A leucine near the start of a helix, just past a pair of glycines, offers an exposed hydrophobic side chain on the target, a bacterial DUF2780 domain-containing protein. A 68-residue minibinder was modelled against the surface around it. All structures and binding outcomes described here were computed, and none was measured.

Target sequence: MELIEMLTSQLGVTEEQAKGGSGLIFKMAKDKLQGEEFSQVADAVPDIEGMISSAPKAGVIGGLTSLLGGKAGHLAGLASGFKHLDLGGDMVGKFVPVILSFVQSKGGEGVKNILEKVMK

Starting binder: MTKVERGAEEVSAFYEFYMFAKENAEEYEEEEVREYESDFLRLKRKIYNLLNDEERIEFLRLFREAIQ

Predicted starting complex, target first:
Amino acid sequence: MELIEMLTSQLGVTEEQAKGGSGLIFKMAKDKLQGEEFSQVADAVPDIEGMISSAPKAGVIGGLTSLLGGKAGHLAGLASGFKHLDLGGDMVGKFVPVILSFVQSKGGEGVKNILEKVMK
Amino acid sequence: MTKVERGAEEVSAFYEFYMFAKENAEEYEEEEVREYESDFLRLKRKIYNLLNDEERIEFLRLFREAIQ
């Protein structure tokens, strides 16, 4: 898959880490976006559901970061999920630009803007 | 994994993201970085407050070890 190759080559992560980290980000997007909005993102990302299913289980992400709520809770949850993939929490900041670039190339700036909205 | 270990992992993970944002000024606005700092401190405080005295000592030790 092109996105997984971009992540492994640009960030030096394993395929498992790339799939899991992308899955965490897309899971958050699925949870926050309206169904029609997420559908547009999904149309740009082959096998998005496969990546989501590879993400760390919800119980892990729903840990103590839920104490924050809102955007802060979601970002803290992402960073925590990345640690379960043996990635630093800083890798959230490195994954996002690569994923946005991929989504823009496949679905255009409109789809990128939809996804970017939940990342902020 | 214990509550203390999970808390330290989650706070340190968010600290790492915050530090990345702080060090990458071309990608993050100053206001965003200040919000992340506030959120990090709030998370750490909330978790600390859930813990008893013995757990707090271990939590802080694990947190400091994780961010070395």

That leucine was the target's Leu64. Binder helix 1 ran from there toward target Lys83 and Lys94, while helix 2 covered target Leu67, Leu68 and Ala72. Each step made one mutation in the current lead, meaning the best binder up to that point.

The first step was p.Lys3Leu in helix 1, where the lysine only grazed target Leu64. The variant outperformed the start in silico and became the current lead. Binder Leu3 settled against target Leu64, as did binder Arg6. A nonpolar side chain probably suited that neighbor better than a charged one.

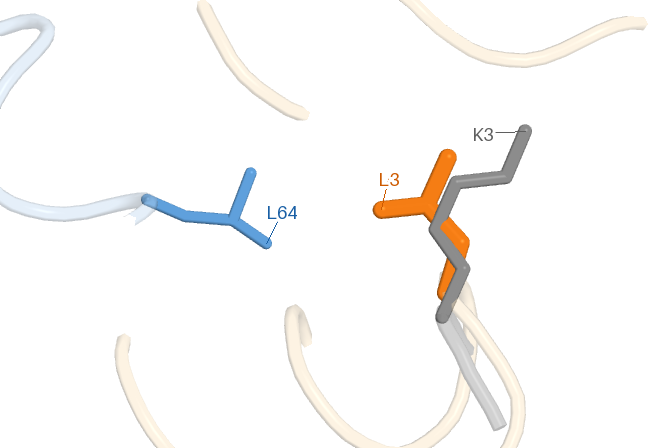
The p.Lys3Leu mutation, with the old side chain in gray, the new one in orange and target Leu64 in blue. The close-ups each come from a single predicted structure, whose polar contacts are dashed; the description keeps to bonds found in a majority of the models.

In helix 2, p.Arg42Ser shortened an arginine that rested on target Leu68. The calculation had no preference, and the lead was unchanged. Serine hardly reached Leu68, suggesting that the arginine's contact contributed little.

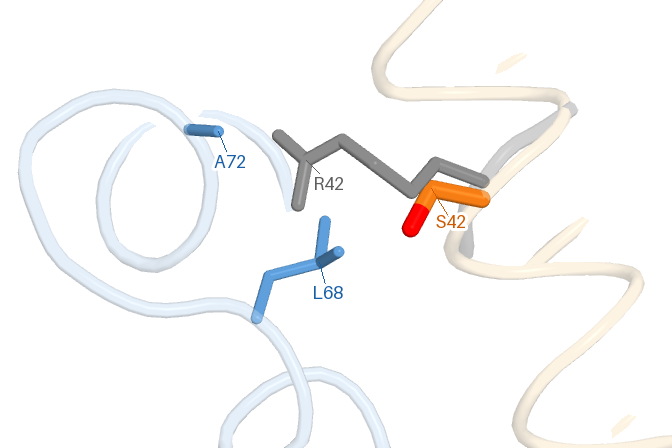
The p.Arg42Ser mutation beside target Leu68 and Ala72.

Next, p.Phe20Lys replaced a helix 1 ring that lay across target Asp90, Gly93 and Lys94. It was strongly disfavored by the calculation and was dropped. The binder could not be placed reliably, so no new contacts could be read. Glycine leaves a flat spot on a helix, and losing the ring that covered it was a plausible cause.

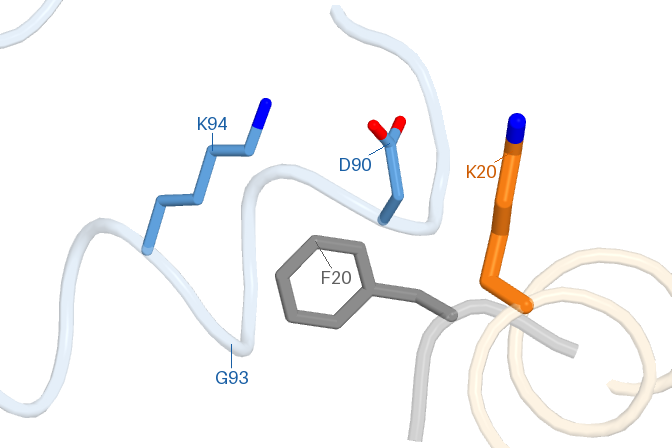
The p.Phe20Lys mutation with target Asp90, Gly93 and Lys94.

The loop mutation p.Glu27Asn altered a glutamate that brushed target Pro97 and Lys120. It was level with the current lead by the score and was not kept. Asparagine found no lasting partner, consistent with a peripheral position.

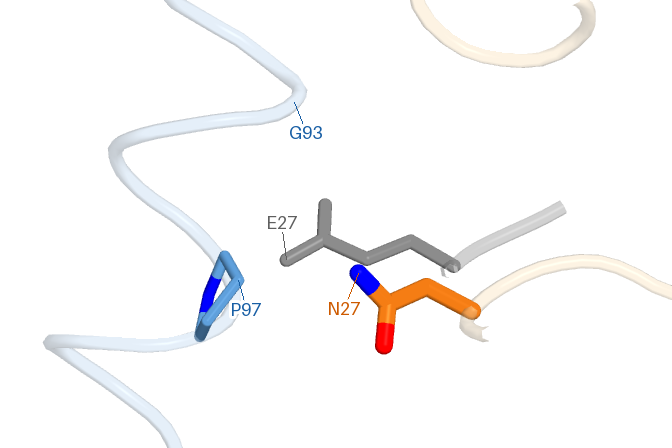
The p.Glu27Asn mutation near target Gly93 and Pro97.

With p.Leu43Tyr, an aromatic ring replaced a helix 2 leucine that touched target Thr65 and Leu68. The two designs performed alike in silico, so the lead stood. Tyrosine reached target Leu68, Ala72, Gly73 and Ala76. Binder Glu9 gained hydrogen bonds to target Ser80 and His84, but binder Glu10 lost its bonds to the backbone of target Leu64 and Thr65. These changes may have cancelled out.

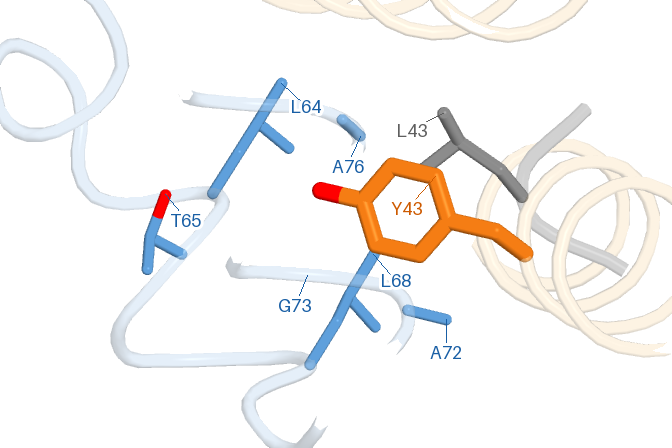
The p.Leu43Tyr mutation among target Leu64, Thr65, Leu68, Ala72, Gly73 and Ala76.

The mutation p.Phe20Val put a small, branched side chain in place of the ring over target Asp90, Gly93 and Lys94. It underperformed in silico and was set aside. Valine touched the same residues but presumably covered less of their surface, so hydrophobicity alone seemed insufficient here.

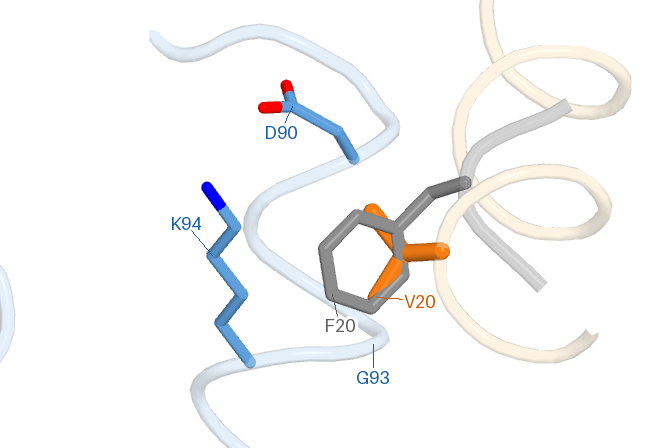
The p.Phe20Val mutation with target Asp90, Gly93 and Lys94.

One helical turn away, p.Phe17Leu changed a residue in contact with target Val92 and Gly93. The result was about even by the score, and phenylalanine stayed. Leucine retained Val92 and picked up target Ala79, so an aliphatic group apparently served this hydrophobic spot as well as a ring.

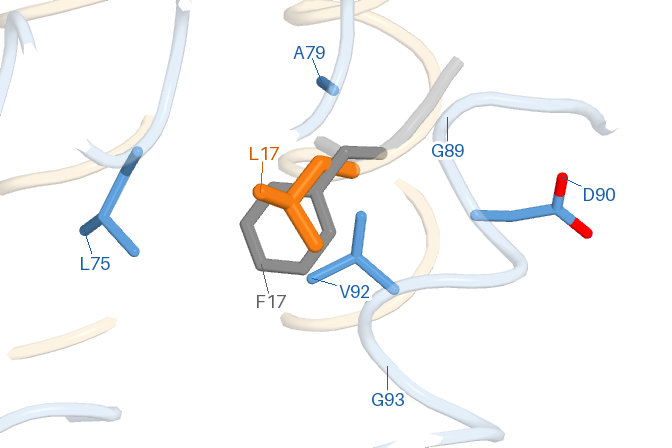
The p.Phe17Leu mutation amid target Leu75, Ala79, Gly89, Asp90, Val92 and Gly93.

The next step, p.Leu43Phe, again replaced the leucine lying against target Thr65 and Leu68. The calculation favored it, and it joined Leu3 in the current lead. Phenylalanine kept both contacts and added target Leu64, while binder Arg42 gained a hydrogen bond to the backbone of target Leu68. The ring probably filled this patch more fully than leucine, without the hydroxyl that may have steered tyrosine elsewhere.

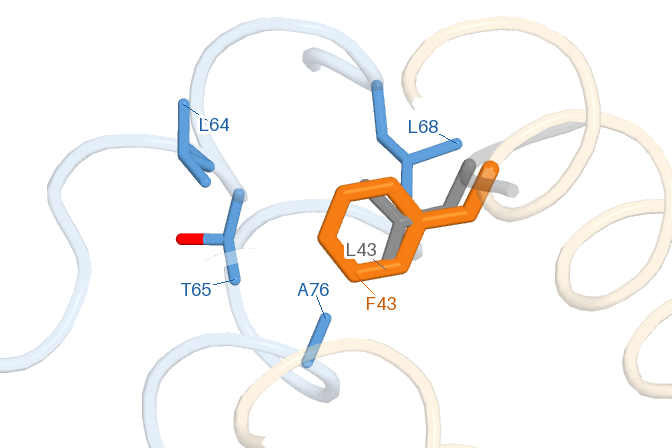
The p.Leu43Phe mutation with target Leu64, Thr65, Leu68 and Ala76.

Early in helix 2, p.Glu30Leu replaced a glutamate with no persistent partner on the target. It made no appreciable difference in silico and was not retained. Leucine also stayed clear of the target, which likely left it no interface surface to bury.

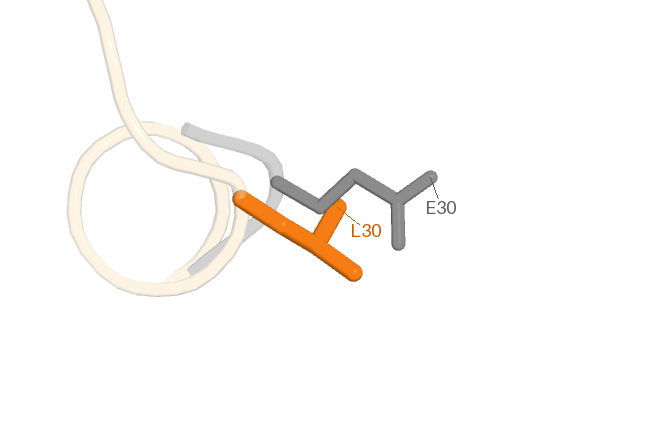
The p.Glu30Leu mutation, with no target residue near enough to draw.

Back in the loop came p.Glu27His. In the current lead, this glutamate leaned on target Pro97 and made a backbone hydrogen bond with target Lys120. The calculation was indifferent, and glutamate remained. Histidine only skimmed Lys120, again suggesting that this position's contacts mattered little.

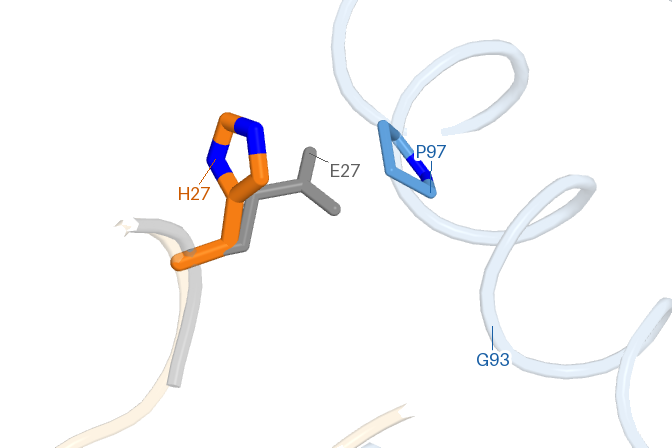
The p.Glu27His mutation near target Gly93 and Pro97.

The mutation p.Phe20Lys then recurred in the lead carrying Phe43, removing the ring from target Asp90, Gly93 and Lys94. It was far inferior by the score and was discarded. Lysine lay against target Gly89 and Asp90, leaving Gly93 and Lys94, and binder Glu16 lost its hydrogen bond to the backbone of Gly89. Neither the nearby aspartate nor a new bond from binder Ser12 to target Lys83 seemed to repay the lost packing.

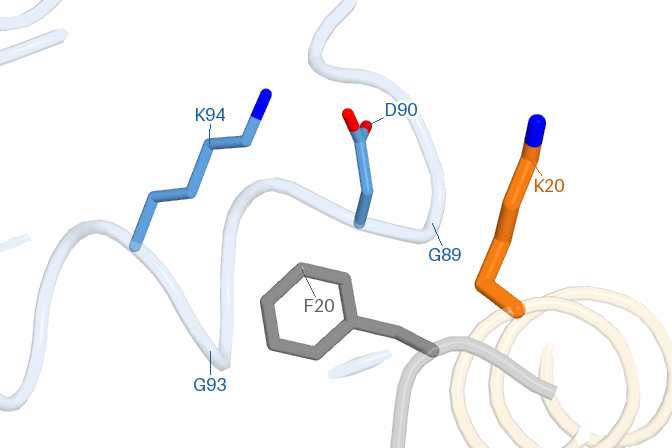
The p.Phe20Lys mutation with target Gly89, Asp90, Gly93 and Lys94.

In helix 1, p.Arg6Leu exchanged an arginine that flanked target Leu64. The variant underperformed by a wide margin in silico, so arginine stayed. Leucine made no stable contact with the target. Arginine's long chain can pack as well as carry charge, and leucine may simply have lacked the reach.

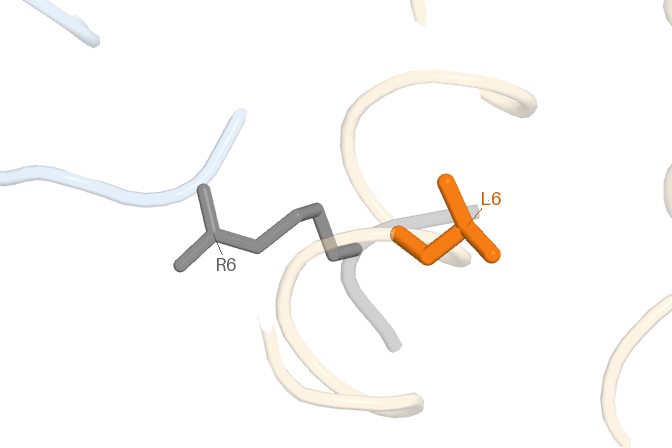
The p.Arg6Leu mutation, with the old binder overlaid on the new pose and no target residue near enough to draw.

The mutation p.Lys46Val affected a helix 2 lysine resting on target Leu67. It roughly tied with the current lead by the score and was not adopted. Valine preserved the contact, which therefore probably depended on hydrocarbon more than on charge.

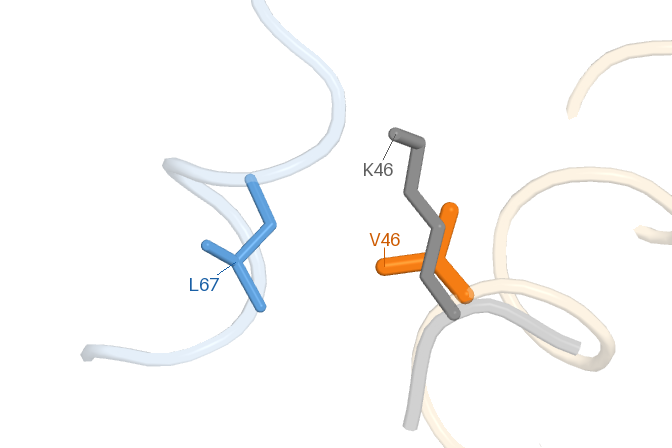
The p.Lys46Val mutation beside target Leu67.

With p.Phe43Gln, an amide replaced the ring contacting target Leu64, Thr65 and Leu68. The calculation heavily disfavored it, and the lead held. Glutamine made only glancing contact with target Thr65 and Ser66, and the binder moved on the target. Binder Arg6 and Glu10 lost their packing against target Leu64, and binder Phe14 left target Leu75. A polar group apparently could not anchor helix 2 among these leucines.

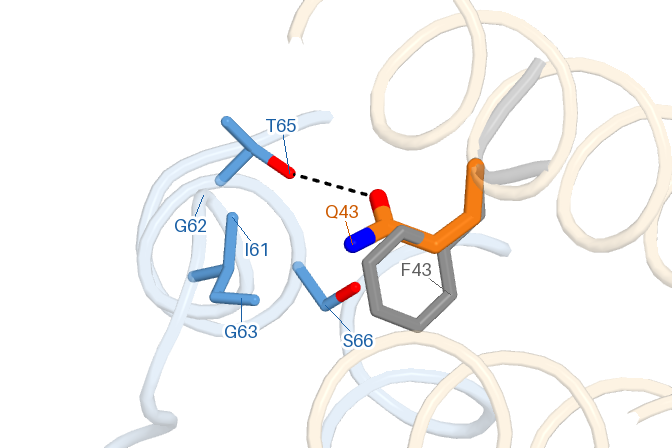
The p.Phe43Gln mutation with target Ile61, Gly62, Gly63, Thr65 and Ser66, the old binder overlaid on the new pose.

Next came p.Glu10Tyr in helix 1. The glutamate touched target Gly62, Leu64 and Thr65 and hydrogen-bonded to the backbone of the latter two. The variant was markedly inferior by the score and was dropped. Tyrosine contacted target Ile61, Leu64, Thr65 and Ser80, but traded the original bonds for one to the backbone of Ile61. Backbone NH groups at the start of a helix lack partners within it, and the carboxylate probably capped them in a way tyrosine could not.

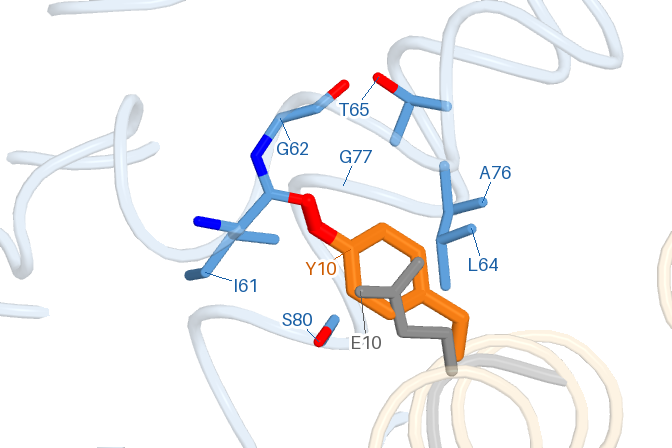
The p.Glu10Tyr mutation among target residues including Ile61, Gly62, Leu64, Thr65 and Ser80.

In helix 2, p.Glu32Leu replaced a glutamate in marginal contact with target Lys120. It outperformed the current lead in silico and was carried forward. Leucine nestled against Lys120, probably using the lysine's hydrocarbon stem, which may have been worth more than a loose attraction between opposite charges.

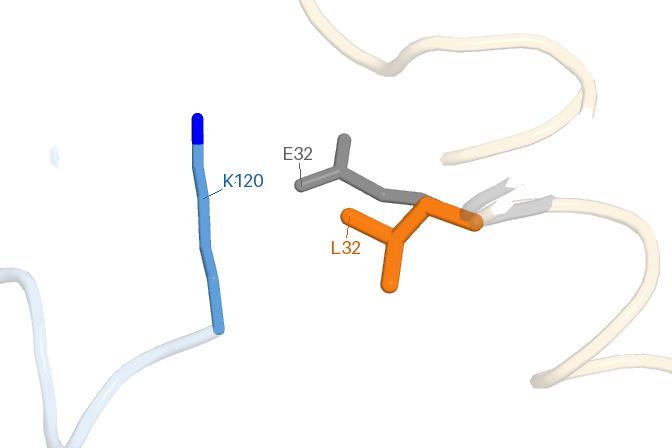
The p.Glu32Leu mutation beside target Lys120.

The mutation p.Phe43Met put a sulfur-containing chain where the ring met target Leu64, Thr65 and Leu68. It was disfavored by the calculation, and phenylalanine remained. Methionine touched target Thr65, Leu68 and Ala76, and binder Lys46 gained a hydrogen bond to the backbone of target Leu67. Like leucine, tyrosine and glutamine, however, methionine missed target Leu64, the likely source of phenylalanine's advantage.

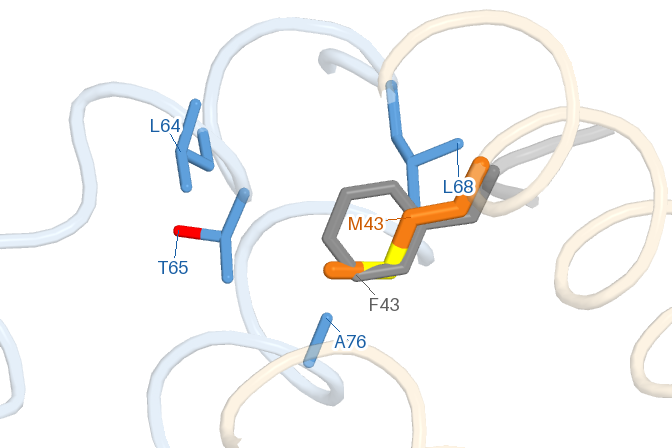
The p.Phe43Met mutation with target Leu64, Thr65, Leu68 and Ala76.

The best design overall combined p.Lys3Leu, p.Leu43Phe and p.Glu32Leu. It was far superior to the start by the score, and its interface was predicted with confidence.

Final binder: MTLVERGAEEVSAFYEFYMFAKENAEEYEEELVREYESDFLRFKRKIYNLLNDEERIEFLRLFREAIQ

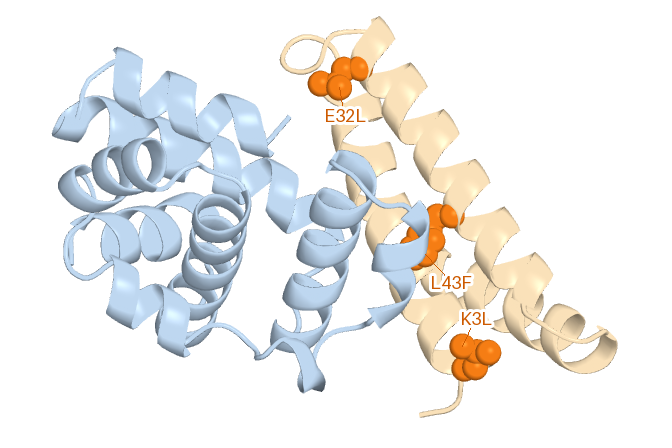
The whole final complex, with the target in pale blue, the binder in pale orange and the side chains that differ from the start as orange spheres.

Against this target, the predictions favored surrounding Leu64 with a leucine at binder position 3, a long arginine at 6 and a phenylalanine at 43, with glutamate at 10 bonding to the adjacent target backbone. They also favored phenylalanine at binder position 20, over target Gly93, and leucine at 32, against target Lys120. Binder Phe14 and Tyr36 on target Leu75, and the salt bridge from binder Glu16 to target Lys83, were present in the starting and final models but were never varied. Binder positions 17, 27, 30, 42 and 46 tolerated the replacements tried. The changes to avoid, by these predictions, were a small or charged side chain at 20, a flexible methionine or polar glutamine at 43, the shorter leucine at 6, and tyrosine in place of the carboxylate at 10.